# Side chains at the interface of a minibinder and YbeY

The target is the endoribonuclease YbeY from the Terrabacteria group.

Target sequence: MRVSVTVQVRRPGITARRLQQIVRHVVRRHRSRIGSEIGVALVSDRTIRTLNAVFLHHDFPTDVLAFPAGPRNGPPPAGTGRYGGDIVISVDRARVQARAVGHPVGTEIALLAVHGVLHLLGYNDHRPRQASRMARRQRTLLAEAGIEVAG

Starting binder sequence: MSDKNIKFADKLVDEIAEKFLKSKHFSIVALLFMVEEAVKDVDFDDPDLVYSSLLLQVVKSIFKQAKKNPKHKKRLDELFKNPKSSNDKNP

Folding the sequences together gives this model.
Amino acid sequence: MRVSVTVQVRRPGITARRLQQIVRHVVRRHRSRIGSEIGVALVSDRTIRTLNAVFLHHDFPTDVLAFPAGPRNGPPPAGTGRYGGDIVISVDRARVQARAVGHPVGTEIALLAVHGVLHLLGYNDHRPRQASRMARRQRTLLAEAGIEVAG
Amino acid sequence: MSDKNIKFADKLVDEIAEKFLKSKHFSIVALLFMVEEAVKDVDFDDPDLVYSSLLLQVVKSIFKQAKKNPKHKKRLDELFKNPKSSNDKNP
């Protein structure tokens, strides 16, 4: 599994190598055929809002976007090969959220990365039971990676 | 978007859009990287505005070019069907 990380903001509070390790860990724990590569981008609020508005036609505030490469149970779409998908994280939102909760921004980035990978793996959080399951999985995966999260 | 935008030359915008559409798989991260590389040496007071302006123009060009090519349009529509937003989630 290759994890490509692009950092477009200063001082994201977590190394690309560390983020790659976390994403690989999440994938390994799910025995998924998500693909051989995942892209991760650490961006500004303005960038992620632009992506959300234009590609997703959503005018929502957001901290992380996940773009699956194709149908999860079907063959890869033509031209996508074995690409697993992309995760785009707003560091600006992560900083605000980390301060509100009281943990380092790097911890918040890791949380958002795990959340994004779970979406690529087919989890969703639209309903309360689904959201609870996803949140428990996120906490467990972070603990396994040596990241303590309060609450 | 109601924010002010910086206008970039059509040739630059269209070349980045074409490169994205010709790629083996549609990677948003790769697109963001191409936009950043295109503006990394631009000397402006507001680099985030420079970056976001080019990104917006490139995305518009991607849709414009995809309308003319059924294979590109099909691939782009598939990307739209599956995206996830985590607006309501808290880790």

All structures and binding outcomes here are computed predictions, not laboratory measurements.

## The binder's helices and flanking loops

Q: In round 1, is the binder's L56M variant predicted to bind less well than the incumbent, the best design so far?

A: No, about as well, so the starting design remains the incumbent. Binder L56, in helix 3, rests against target T50. The longer methionine also reaches target V54, to no evident benefit.

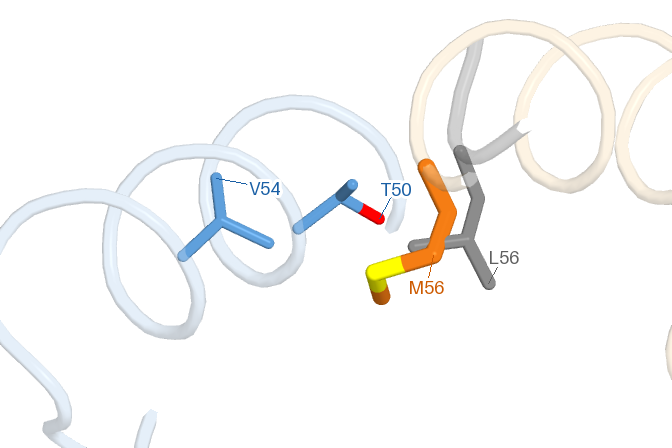
L56M is shown beside target T50 and V54, with the old side chain gray, the new one orange and target residues blue. Only one of the repeated predictions is pictured each time, with dashes for its possible hydrogen bonds; the text goes by what most predictions agree on, which may be fewer bonds.

Q: In round 2, should we expect the target to be bound less tightly after K89H?

A: No, about equally tightly. Binder K89, in the tail, only grazes a patch around target D63 and H115, while histidine grazes target Q97. Neither seems to provide an anchor.

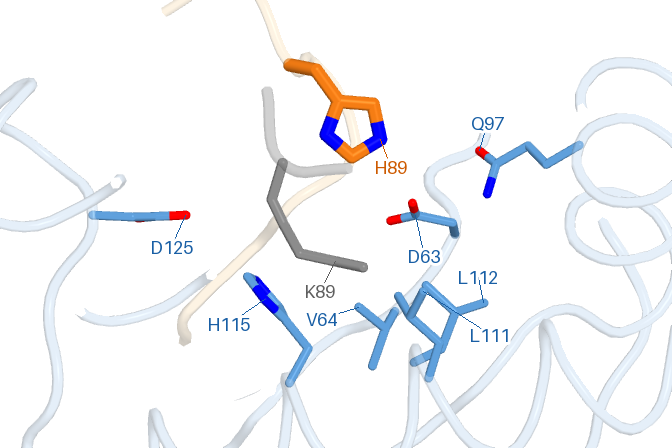
K89H is shown with target residues including D63, Q97 and H115.

Q: In round 3, is predicted complex formation favoured or disfavoured by L32V/S52E?

A: Disfavoured, and the pair is dropped. Binder L32, in helix 2, meets target L51 and V88 and has a backbone hydrogen bond to target Q8. Valine merely leans on Q8. In helix 3, E52 adds a salt bridge to serine's contact with target R46. Lost hydrophobic packing may outweigh that bridge, but neither mutation is tested alone.

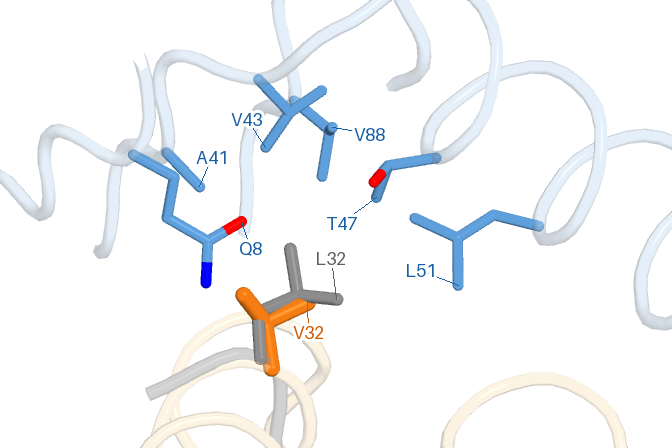
L32V is shown with target residues including Q8, L51 and V88.

Q: In round 4, is R75E modelled as affinity-enhancing, affinity-reducing or neutral?

A: Neutral. Binder R75, in helix 4, has no lasting contact with the target, and glutamate only brushes target P71. The position is probably too peripheral for charge reversal to matter.

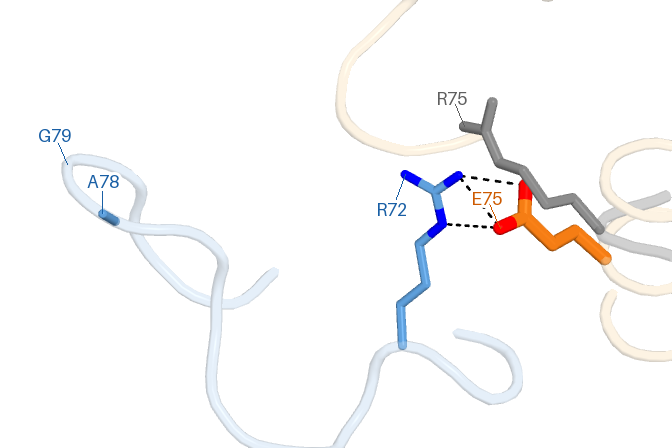
R75E is shown with target R72, A78 and G79.

Q: In round 5, is the D46E variant predicted to bind less well than the incumbent?

A: No, about as well. Binder D46, in a loop, makes glancing contact with target R46. Glutamate keeps the charge, but its extra reach finds no steady partner.

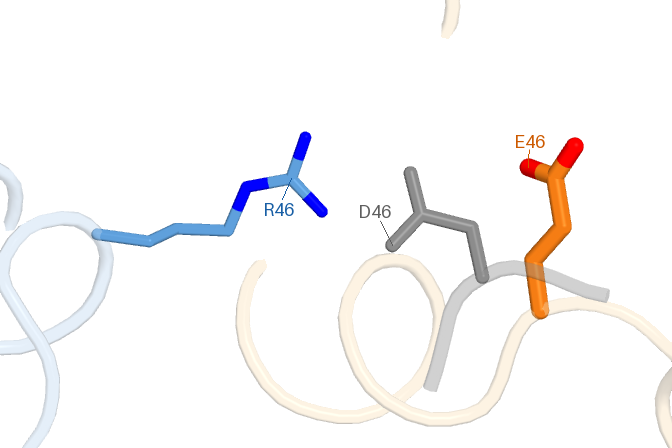
D46E is shown with target R46.

## The edges of the site and the binder's tail

Q: In round 6, will F80Y loosen the predicted hold on the target?

A: No, the hold is about the same, although the pose shifts. Binder F80, in helix 4, lies against target F55, as does tyrosine. The shared aromatic ring presumably does the same job.

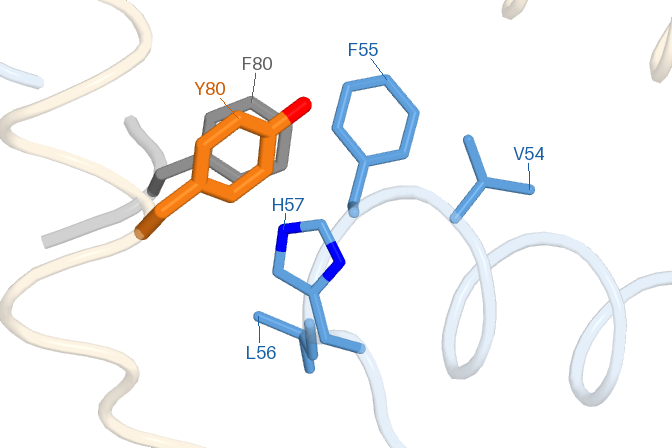
F80Y is shown with target V54, F55, L56 and H57.

Q: In round 7, does S86P favour or disfavour computed complex formation?

A: Neither. Binder S86, in the tail, hydrogen-bonds to target D63, pairs backbones with target V64 and touches target H115. Proline, lacking a hydroxyl and an amide hydrogen, loses those bonds and nestles against target V64, H115 and H119. Packing may compensate for the polar losses.

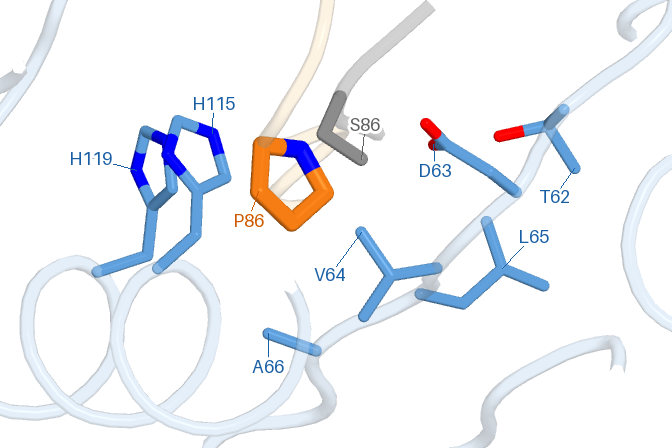
S86P is shown with target residues including D63, V64, H115 and H119.

Q: In round 8, does S52G enhance predicted affinity, reduce it or leave it alone?

A: It is roughly neutral. Glycine removes the contact of binder S52 with target R46, and binder D48 stops packing against that arginine too. This packing therefore seems dispensable.

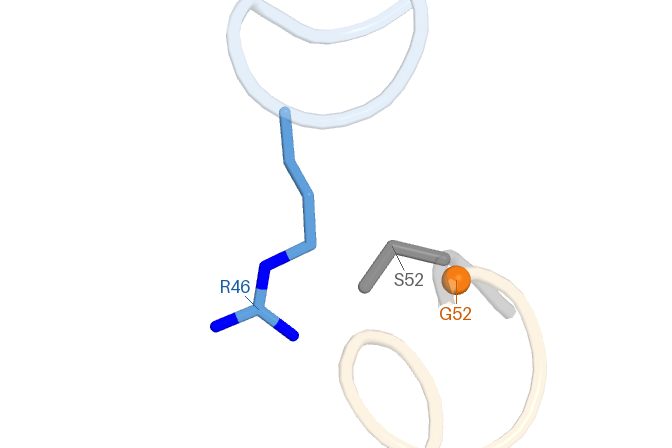
S52G is shown with target R46.

Q: In round 9, is the S27L/K89S variant expected to bind less well than the incumbent?

A: Yes, less well. Binder S27, in the loop before helix 2, hydrogen-bonds to target Y83 and D86. Leucine's side chain cannot, and only skims target E37 and D86. Meanwhile, binder S89 loses lysine's faint contacts. Since position 89 tolerates histidine, S27L is the likelier cause, though it is not isolated.

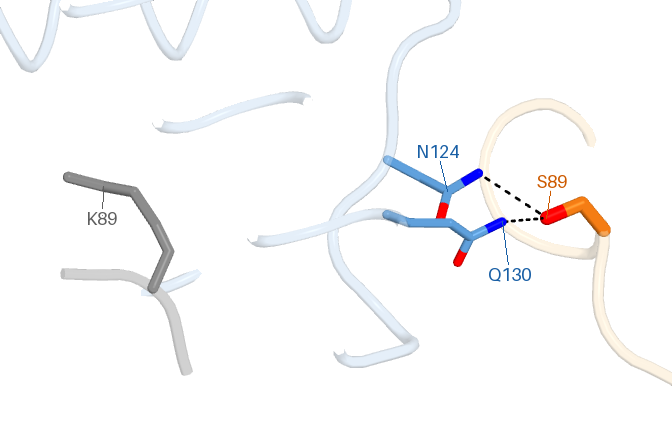
K89S is shown with target N124 and Q130, the old binder overlaid on the new pose.

Q: In round 10, should we expect the target to be bound less tightly after N82Y?

A: No, about equally tightly. Binder N82, ending helix 4, hardly reaches target A66 and P68. Tyrosine spreads across target P68, G70 and R72, and the contacts do not explain why this brings no gain.

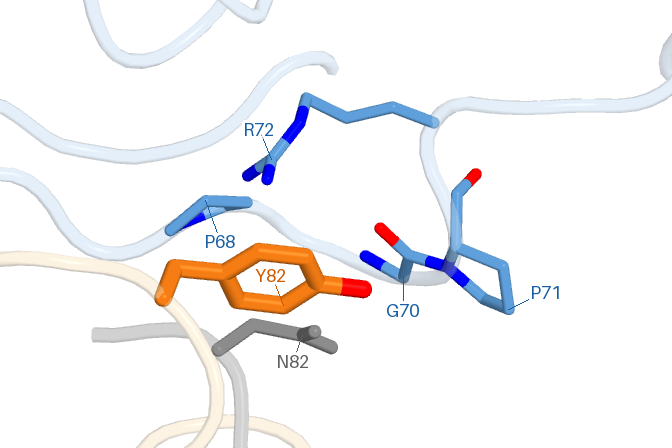
N82Y is shown with target P68, G70, P71 and R72.

Q: In round 11, is modelled complex formation favoured or disfavoured by K84I?

A: Neither, so the starting design is still the incumbent. Binder K84, in the tail, pairs backbones with target A66 and touches target H119. Isoleucine contacts both without the hydrogen bond, perhaps an even trade for nonpolar packing.

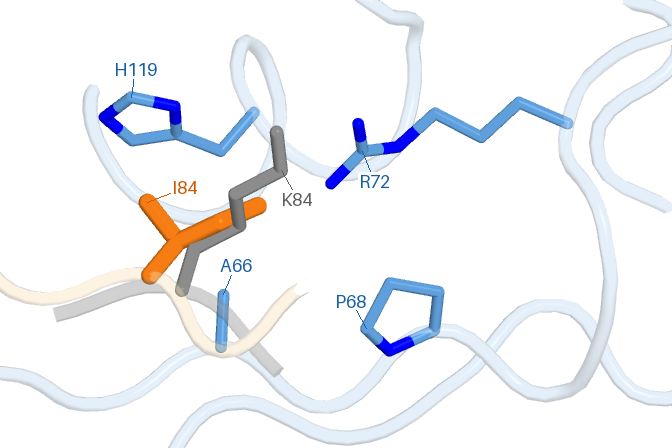
K84I is shown with target A66, P68, R72 and H119.

## Target F55 and the strand surface

Q: In round 12, is V59L predicted to be affinity-enhancing, affinity-reducing or neutral?

A: Affinity-enhancing, and this variant becomes the incumbent. Binder V59, in helix 3, sits against target V54 and F55, and leucine keeps the same partners. Their identity alone cannot explain the gain, but the longer side chain may fit this hydrophobic patch more snugly.

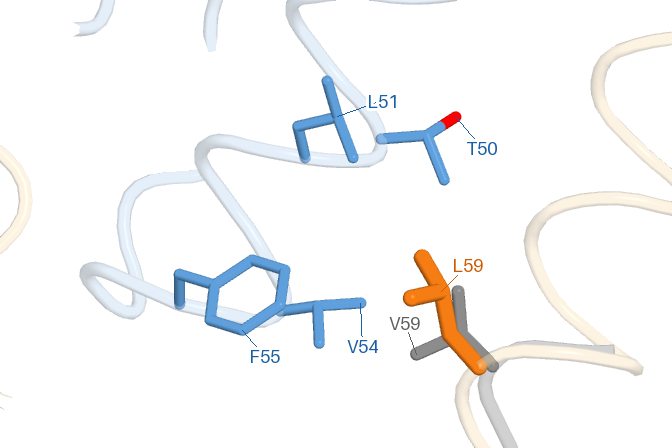
V59L is shown with target T50, L51, V54 and F55.

Q: In round 13, is the F33E/F80Q variant predicted to bind less well than the incumbent?

A: No, better, and both mutations are carried forward. Binder F33, in helix 2, only brushes target T6 and Q8, whereas glutamate hydrogen-bonds to T6. Binder F80 now touches target F55 and F67. Glutamine retains F55, while binder L79 takes up F67. A polar partner plausibly suits the threonine hydroxyl, but either mutation could be responsible.

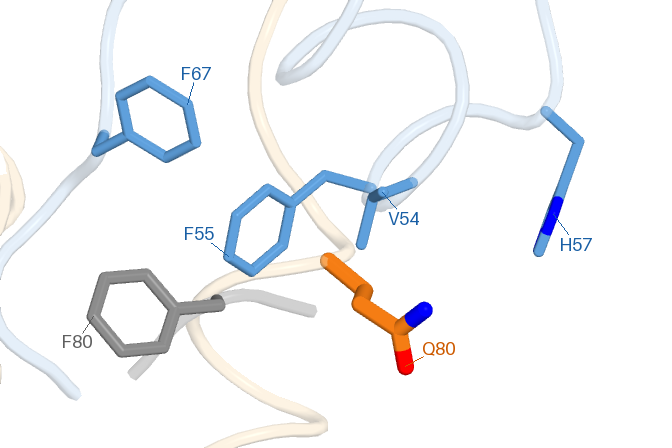
F80Q is shown with target V54, F55, H57 and F67.

Q: In round 14, should we expect the target to be bound less tightly after I28F/V29K?

A: Yes, far less tightly, so the incumbent stays. In helix 2, binder I28 contacts target L51, F55, F67 and D86, and phenylalanine loses L51. Binder V29 covers target G39, V40, A41 and D86. Lysine leaves V40 and A41 and stretches toward target S4, V5 and T6. Its backbone hydrogen-bonds to target D86, but binder S27 loses its bond there. A bulky ring, a charge on a nonpolar surface, or both may spoil a close fit.

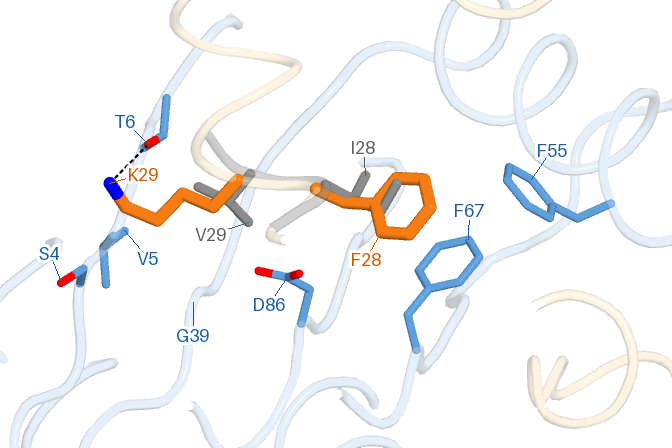
I28F/V29K is shown with target residues including T6, G39, F55, F67 and D86.

## Helix 4 and the tail along the target strand

Q: In round 15, is predicted complex formation favoured or disfavoured by K84R/S86T?

A: Neither. In this incumbent, binder K84 only skims the target, whereas arginine pairs backbones with target A66 and lies against target H119. Binder T86 keeps serine's hydrogen bond to target D63 and adds packing with target D63 and V64. Losses elsewhere may offset this, as binder F63 leaves target F55 and binder E78 leaves target P71.

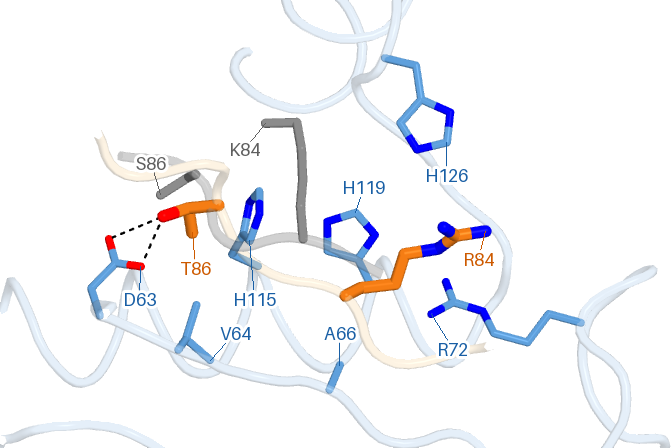
K84R/S86T is shown with target residues including D63, V64, A66 and H119.

Q: In round 16, is S86T alone modelled as affinity-enhancing, affinity-reducing or neutral?

A: Neutral, suggesting that K84R also changes little. Threonine preserves the hydroxyl, the bond to target D63 and the contact with target H115, and adds target V64. Binder E78 again parts from target P71.

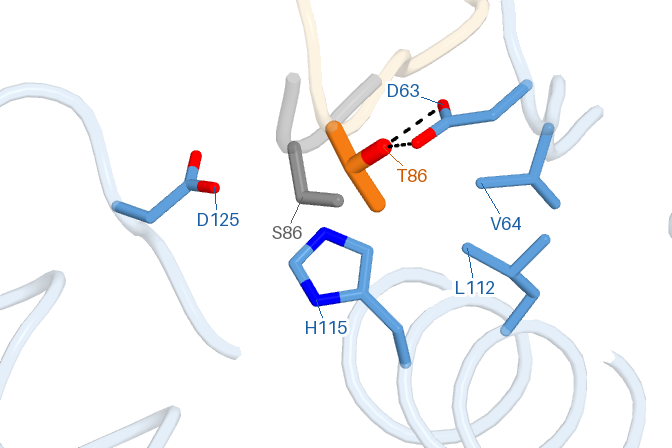
S86T is shown with target residues including D63, V64 and H115.

Q: In round 17, is the E78A variant expected to bind less well than the incumbent?

A: No, about as well, and it is not kept. Binder E78, in helix 4, rests on target P71, which the short alanine no longer holds. That loop contact appears to contribute little.

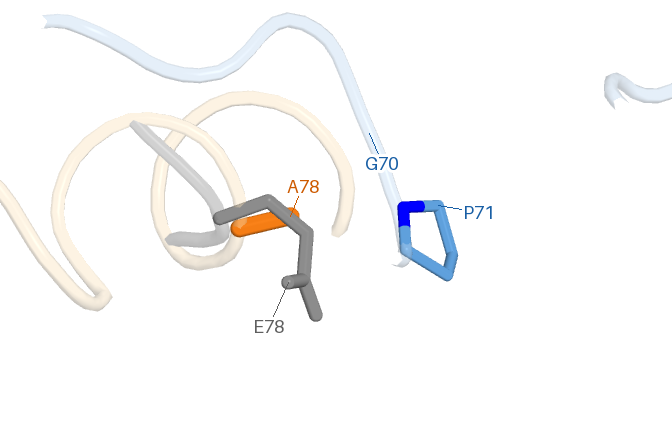
E78A is shown with target G70 and P71.

Q: In round 18, will P83V loosen the predicted hold on the target?

A: No, it tightens it, and the mutation is kept. In the incumbent, binder P83, just past helix 4, touches target A66 and H119. Valine instead settles against target F55, L56 and F67. Binder L49 also regains target R46, and binder S86 recovers its backbone pairing with target V64. A branched hydrophobic residue, free of proline's ring constraint, may seat the tail better.

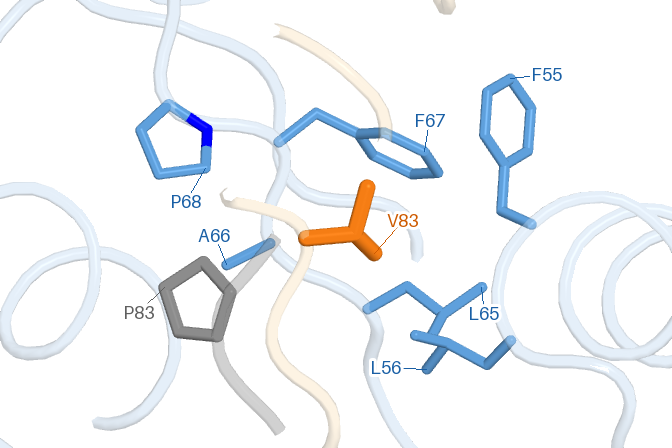
P83V is shown with target residues including F55, L56 and F67, the old binder overlaid on the new pose.

## The whole interface

The best design in the series carries F33E/V59L/F80Q/P83V and is predicted to bind far better than the start.

Final binder sequence: MSDKNIKFADKLVDEIAEKFLKSKHFSIVALLEMVEEAVKDVDFDDPDLVYSSLLLQVLKSIFKQAKKNPKHKKRLDELQKNVKSSNDKNP

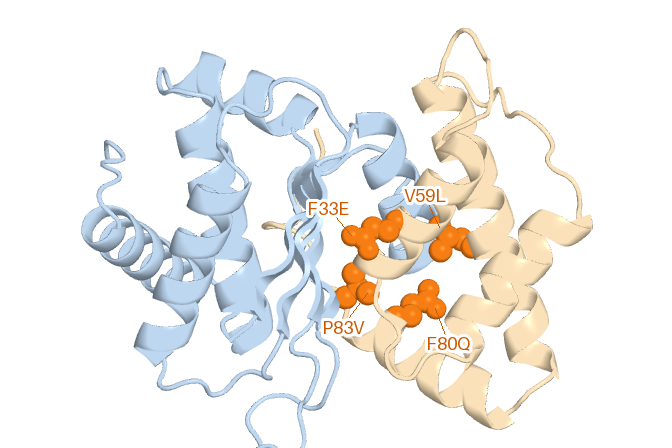
The final complex is shown with the target pale blue, the binder pale orange and side chains that differ from the start as orange spheres.

The predictions favour hydrophobic coverage of target L51, V54, F55, L56 and F67. Binder I28, L55, L59, F63, L79 and V83 supply it, and leucine at 59 and valine at 83 are each supported by a single mutation. Binder V29 and L32 extend this aliphatic surface over the target's strands.

Around that core, the favoured design places polar side chains. Binder S27 meets target Y83 and D86, binder E33 meets target T6, and binder Q80 bonds to the backbone of target F55, though E33 and Q80 are supported only as a pair. Binder E36 and Y51 engage target Q8, and binder D48 engages target S44 and R46, but these positions are never varied.

Binder positions 46, 56, 75, 78, 82, 84 and 86 tolerate the substitutions tried, and extra contacts there bring no predicted gain. With the caution that the evidence comes from paired mutations, the predictions favour keeping a small hydrogen-bonding residue at binder position 27 and avoiding aromatic bulk at 28, a long charged side chain at 29 and a shortened one at 32.